Q: How does an antibody grip a surface where charged side chains and exposed backbone lie beside nonpolar patches? That is the problem posed by this site on a Rieske 2Fe-2S domain-containing protein from Myxococcota.

The target sequence is: MTWHAVAKVGDVKRGDVLAVAVAGTDIVVGLDGDRYFATQRKCVHRGGDLVEGIISRGHIICPQHGWRFSTETGKTPEPSELCLVTYAVRVVEERIEVELKEGSECPPSA

The starting antibody Fv is: VH: QVQLVQSGAEVKKPGASVKVSCKASGYTDLRFEINWVRQAPGQGLEWMGWITVLKGETNYAQKVQGRVTMTADTSTSTAYMDLRSLRSDDTAVYYCARFVFQGGYLIMDVWGQGTTVTVSS VL: DIVMTQTPLSLSVTPGQPASISCKSSQSLLYGKGNTFFYWYLQKPGQPPQLLIYKVSTRFSGVPDRFSGSGSGTDFTLKISRVEAEDVGIYYCMQAIGNTSTFGQGTKVEIK

A: Polar groups need partners when they lose their water, while nonpolar patches need a close fit. Every structure and outcome here is a model's prediction about the interface, not a measurement. Numbering runs sequentially along each chain, without an antibody scheme.

Q: The first mutant has heavy-chain L to M at position 54 and F to M at position 101. L54 rests against target P77 and E78, and F101 against target I61 and G66. What happens?

A: It scores below the start, which remains the baseline. Its placement is uncertain, so new contacts are unknown. Flexible methionines may fit these patches less snugly.

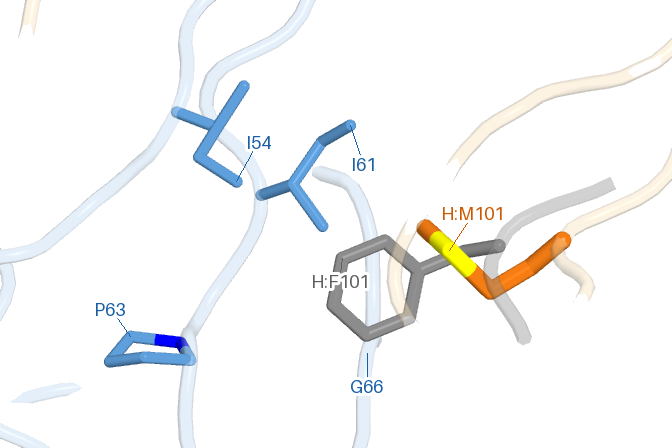
Heavy-chain F to M at position 101, with the old side chain gray, the new one orange, and target I54, I61, P63 and G66 blue. Here and below, any dashes link polar atoms that lie close in one sampled model; the description keeps to bonds found in a majority of the models.

Q: What about heavy-chain F to Y at position 99 with light-chain G to W at position 98? Both old residues meet target R57, F99 by packing and G98 through a backbone hydrogen bond.

A: Predicted binding is greatly reduced, and no reliable arrangement emerges. Tryptophan could distort the light-chain loop, or the added hydroxyl could crowd the arginine.

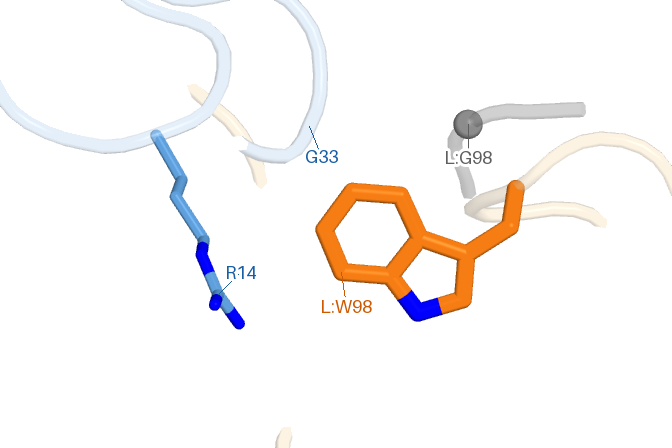
Light-chain G to W at position 98, with target R14 and G33.

Q: Heavy-chain F101 and L106 both touch target I61. Suppose they change, F to G at position 101 and L to E at position 106?

A: That scores far below the baseline. The model cannot settle on a complex, plausibly because the isoleucine loses nonpolar cover and gains a charged neighbor.

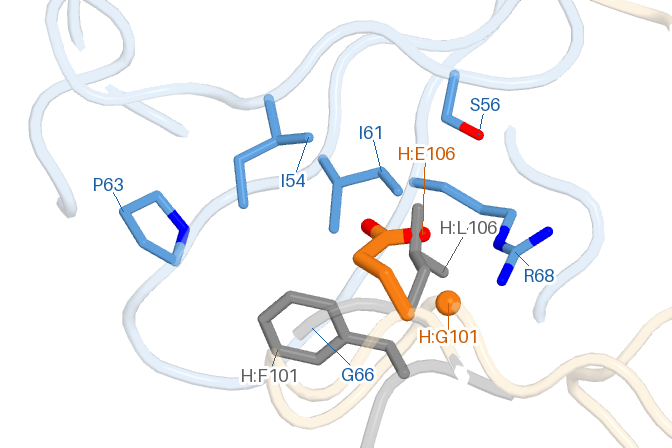
Heavy-chain F to G at position 101 and L to E at position 106, overlaid on the baseline pose near target I61 and G66.

Q: And heavy-chain N to Y at position 35 with F to L at position 101? N35 hydrogen-bonds to target R57, while F101 covers target I61 and G66.

A: The pair is predicted to be very harmful, leaving no dependable contacts to read. Tyrosine may be too bulky beside the arginine, though the swaps cannot be separated here.

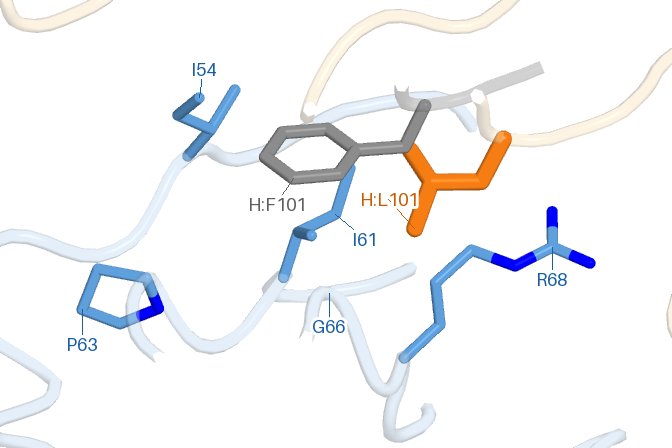
Heavy-chain F to L at position 101, with target I54, I61 and G66.

Q: Heavy-chain N35 and light-chain S101 each hydrogen-bond to target R57. How do N to V at position 35 and S to G at position 101 fare?

A: This mutant is predicted to bind worse. Its geometry is unresolved, but neither replacement offers a side-chain hydrogen bond, which could leave the arginine short of partners.

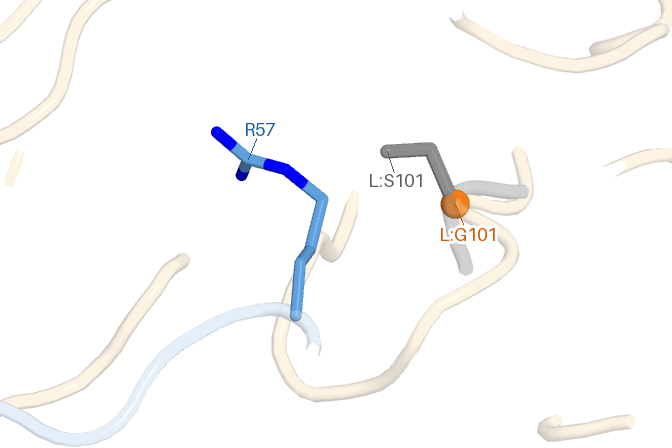
Light-chain S to G at position 101, with target R57.

Q: Next come heavy-chain T to Y at position 52 and F to Y at position 101. T52 has no consistent target contact, and F101 lies against target I61 and G66.

A: Predicted binding is improved, and both swaps enter the baseline. Y52 reaches target R68 and P77, while Y101 keeps the old contacts and adds target I54. Broader packing probably helps, although neither swap is isolated and some light-chain hydrogen bonds also rearrange.

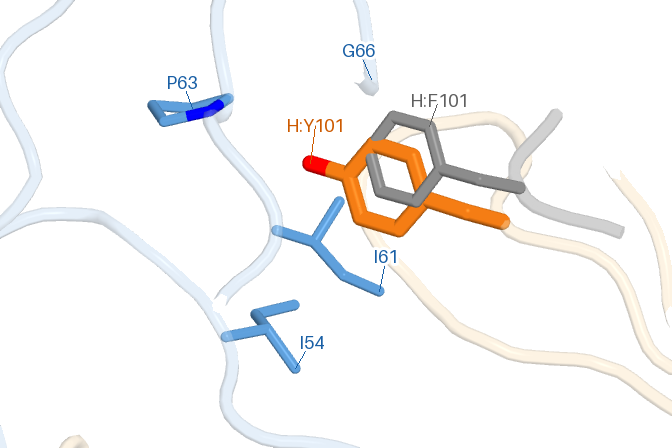
Heavy-chain F to Y at position 101, with target I54, I61, P63 and G66.

Q: Now take heavy-chain Y to L at position 101 and light-chain S to Q at position 101. The tyrosine covers target I54, I61 and G66, and the serine hydrogen-bonds to target R57.

A: It scores above the baseline, so both are kept. Leucine only grazes that patch and target C62 and P63, and glutamine only brushes R57, which does not explain the gain. Changes elsewhere may contribute: light-chain L30, Y31 and K33 gain polar contacts with target R14, G33 and D16, respectively, though Y31 loses its hydrogen bond to target I55.

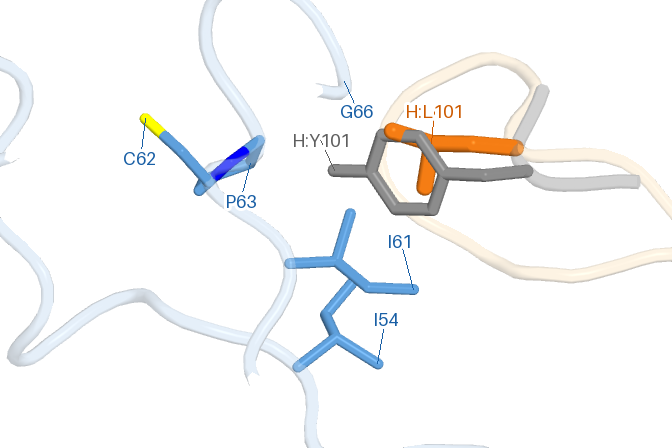
Heavy-chain Y to L at position 101, with target I54, I61, C62, P63 and G66.

Q: What of heavy-chain Y to L at position 105 with light-chain Y to I at position 31? Y105 skims target I54. Y31 lies against target R14, G15 and I55 and hydrogen-bonds to the target's G33 backbone.

A: By the model, this is much less likely to bind, with no clear placement. Isoleucine lacks both the flat ring and the hydroxyl of Y31, a plausible cause.

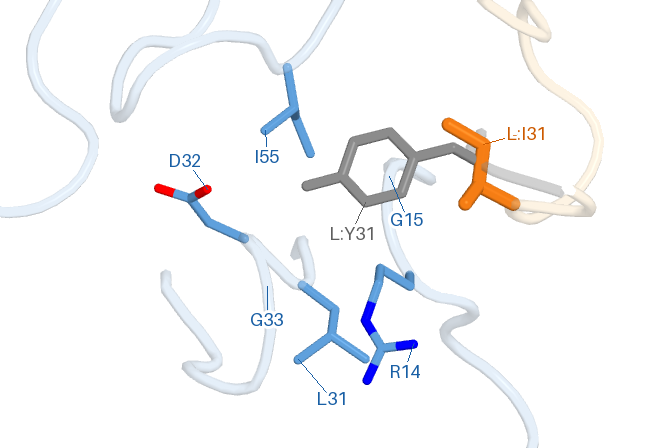
Light-chain Y to I at position 31, with target R14, G15, G33 and I55.

Q: At that same light-chain tyrosine, consider Y to F at position 31, plus light-chain N to F at position 99. N99 lightly contacts target R57 and G58.

A: Predicted binding falls sharply, and the contacts become uncertain. A ring survives at 31, so the lost hydroxyl or the added bulk at 99 may be responsible.

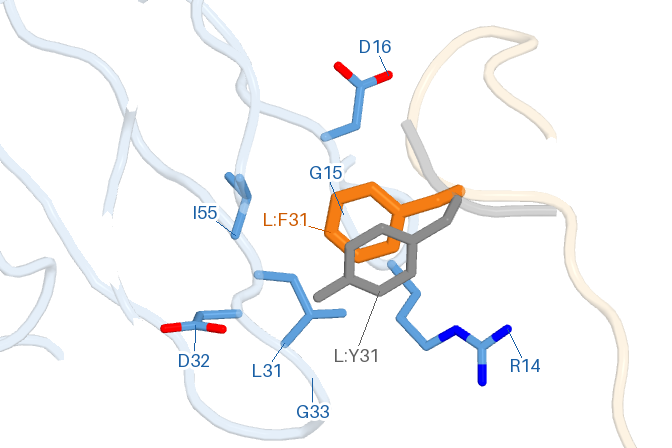
Light-chain Y to F at position 31, overlaid on the baseline pose near target R14, G15 and G33.

Q: How about heavy-chain L to K at position 54 and F to L at position 99? L54 meets target P77 and E78, and F99 flanks target R57.

A: They score far below the baseline, without a trustworthy structure. Lysine might pair with E78, but perhaps that cannot repay losing leucine's packing and an aromatic face against the arginine.

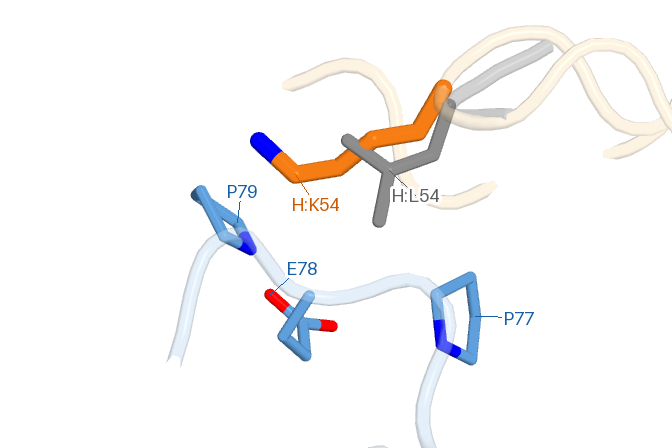
Heavy-chain L to K at position 54, overlaid on the baseline pose near target P77, E78 and P79.

Q: And heavy-chain N to W at position 35 with light-chain G to N at position 32? N35 now just brushes target R57, while G32 bonds backbone to backbone with target R14.

A: That is predicted to be very harmful, and the binding geometry is unclear. Tryptophan may overfill the space by R57, or the light-chain turn may need glycine's flexibility.

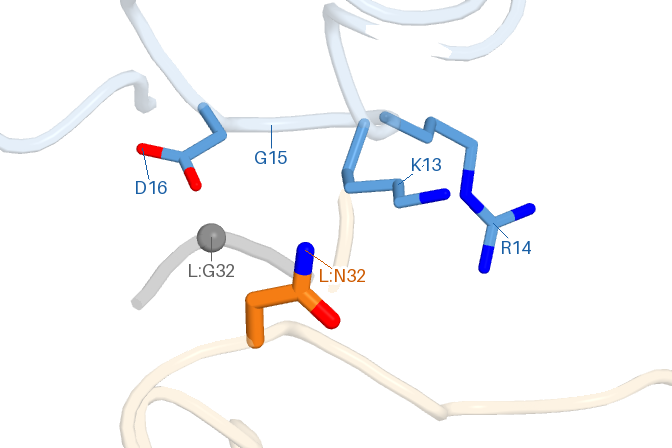
Light-chain G to N at position 32, overlaid on the baseline pose near target R14, G15 and D16.

Q: Another mutant has light-chain Y to K at position 31 and N to Q at position 99. Y31 contacts target R14, G15, G33 and I55, and N99 grazes target R57 and G58.

A: It is predicted to bind far worse. No firm arrangement appears, but lysine removes the ring and brings positive charge near R14, which could repel it.

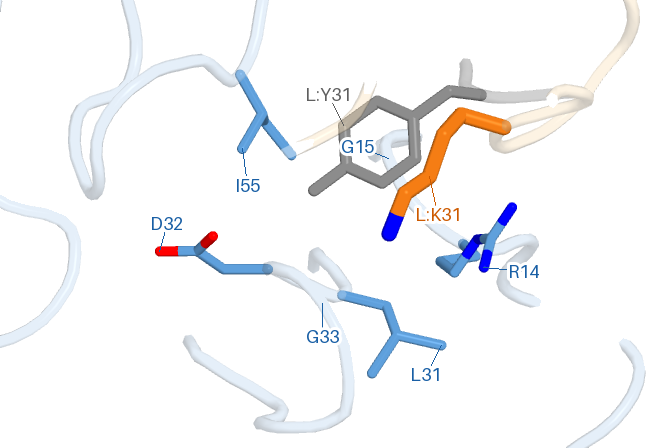
Light-chain Y to K at position 31, overlaid on the baseline pose near target R14, G15 and G33.

Q: What follows from heavy-chain E to Y at position 57 and light-chain T to Q at position 100? E57 hardly reaches target H59, and the T100 backbone hydrogen-bonds to target R57.

A: Predicted binding is greatly reduced, with the complex poorly defined. The old contacts offer little explanation, since glutamine could keep a backbone bond.

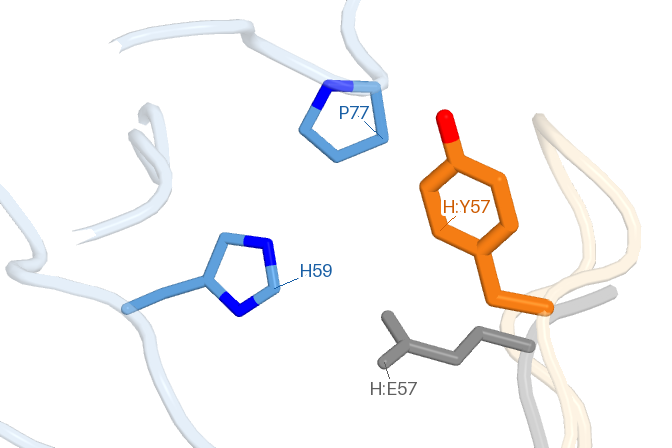
Heavy-chain E to Y at position 57, with target H59 and P77.

Q: Then heavy-chain Y to Q at position 52 with light-chain Q to Y at position 27? Y52 leans on target R68 and P77, and Q27 skims target R14.

A: The mutant scores far below the baseline and cannot be placed reliably. Losing the ring at 52 seems the likelier cause, though the new tyrosine could also interfere.

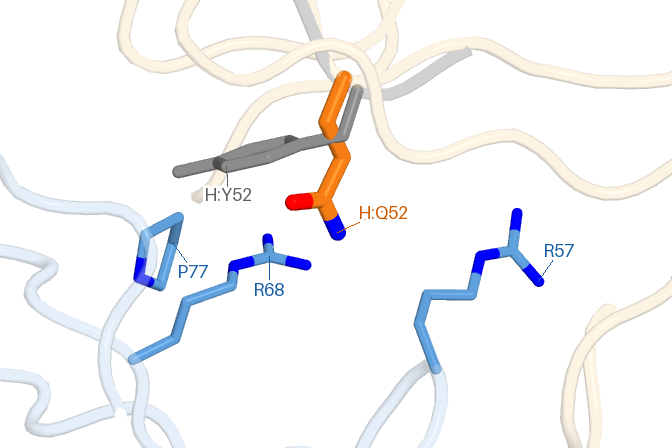
Heavy-chain Y to Q at position 52, overlaid on the baseline pose near target R57, R68 and P77.

Q: And heavy-chain L to Y at position 101 with Y to A at position 105? L101 loosely meets target I54, I61, C62, P63 and G66, and Y105 grazes I54.

A: The pair is predicted to be helpful and joins the baseline. Y101 sits firmly against I54, I61, P63 and G66, while A105 still grazes I54. Heavy-chain R31 gains packing with target E78, as does light-chain Y31 with target G33. The ring may fill this patch better beside a smaller neighbor, but the credit belongs to the pair.

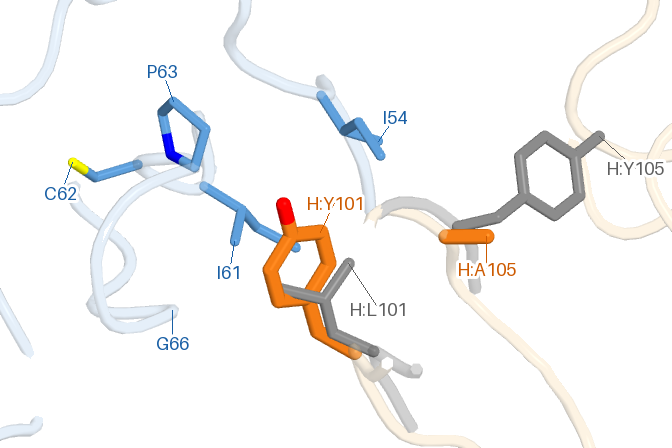
Heavy-chain L to Y at position 101 and Y to A at position 105, with target I54, I61, P63 and G66.

Q: Which design comes out best overall?

A: That last mutant, which scores far above the start. It differs from it by heavy-chain Y52, Y101 and A105 and light-chain Q101.

Its sequence is: VH: QVQLVQSGAEVKKPGASVKVSCKASGYTDLRFEINWVRQAPGQGLEWMGWIYVLKGETNYAQKVQGRVTMTADTSTSTAYMDLRSLRSDDTAVYYCARFVYQGGALIMDVWGQGTTVTVSS VL: DIVMTQTPLSLSVTPGQPASISCKSSQSLLYGKGNTFFYWYLQKPGQPPQLLIYKVSTRFSGVPDRFSGSGSGTDFTLKISRVEAEDVGIYYCMQAIGNTQTFGQGTKVEIK

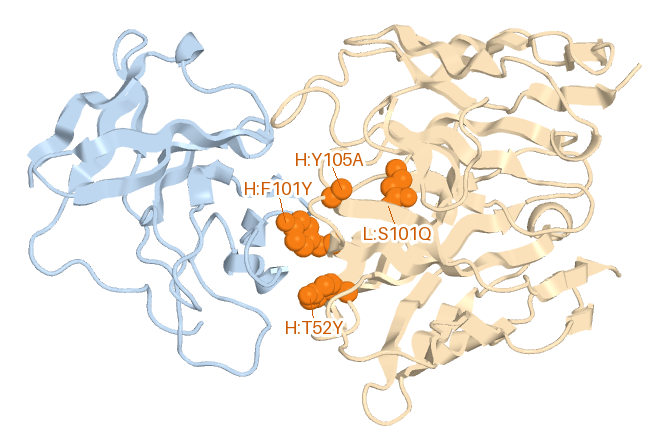
The whole final complex, with the target pale blue, the binder pale orange and side chains that differ from the start as orange spheres.

Q: So what does this target want from a binder?

A: The predictions favor enclosing target R57 with an acid and aromatic faces, from heavy-chain E33, W50 and F99, plus hydrogen bonds from light-chain Q101 and the G98 backbone. In the heavy chain, they also favor Y101 and nonpolar L106 around target I61, Y52 and L54 around target P77, and positive R31 against target E78. Leucine is tolerated at heavy-chain 101 in one combination. In the light chain, Y31 and G32 fit the target's backbone around R14 and G33, K33 pairs with target D16, and F37 covers target I54 and S56.

They argue against bulky rings at heavy-chain 35 or light-chain 98, stripping the nonpolar cover from target I61, and replacing light-chain Y31. Every mutant carries two swaps, so each preference for a single position remains an inference.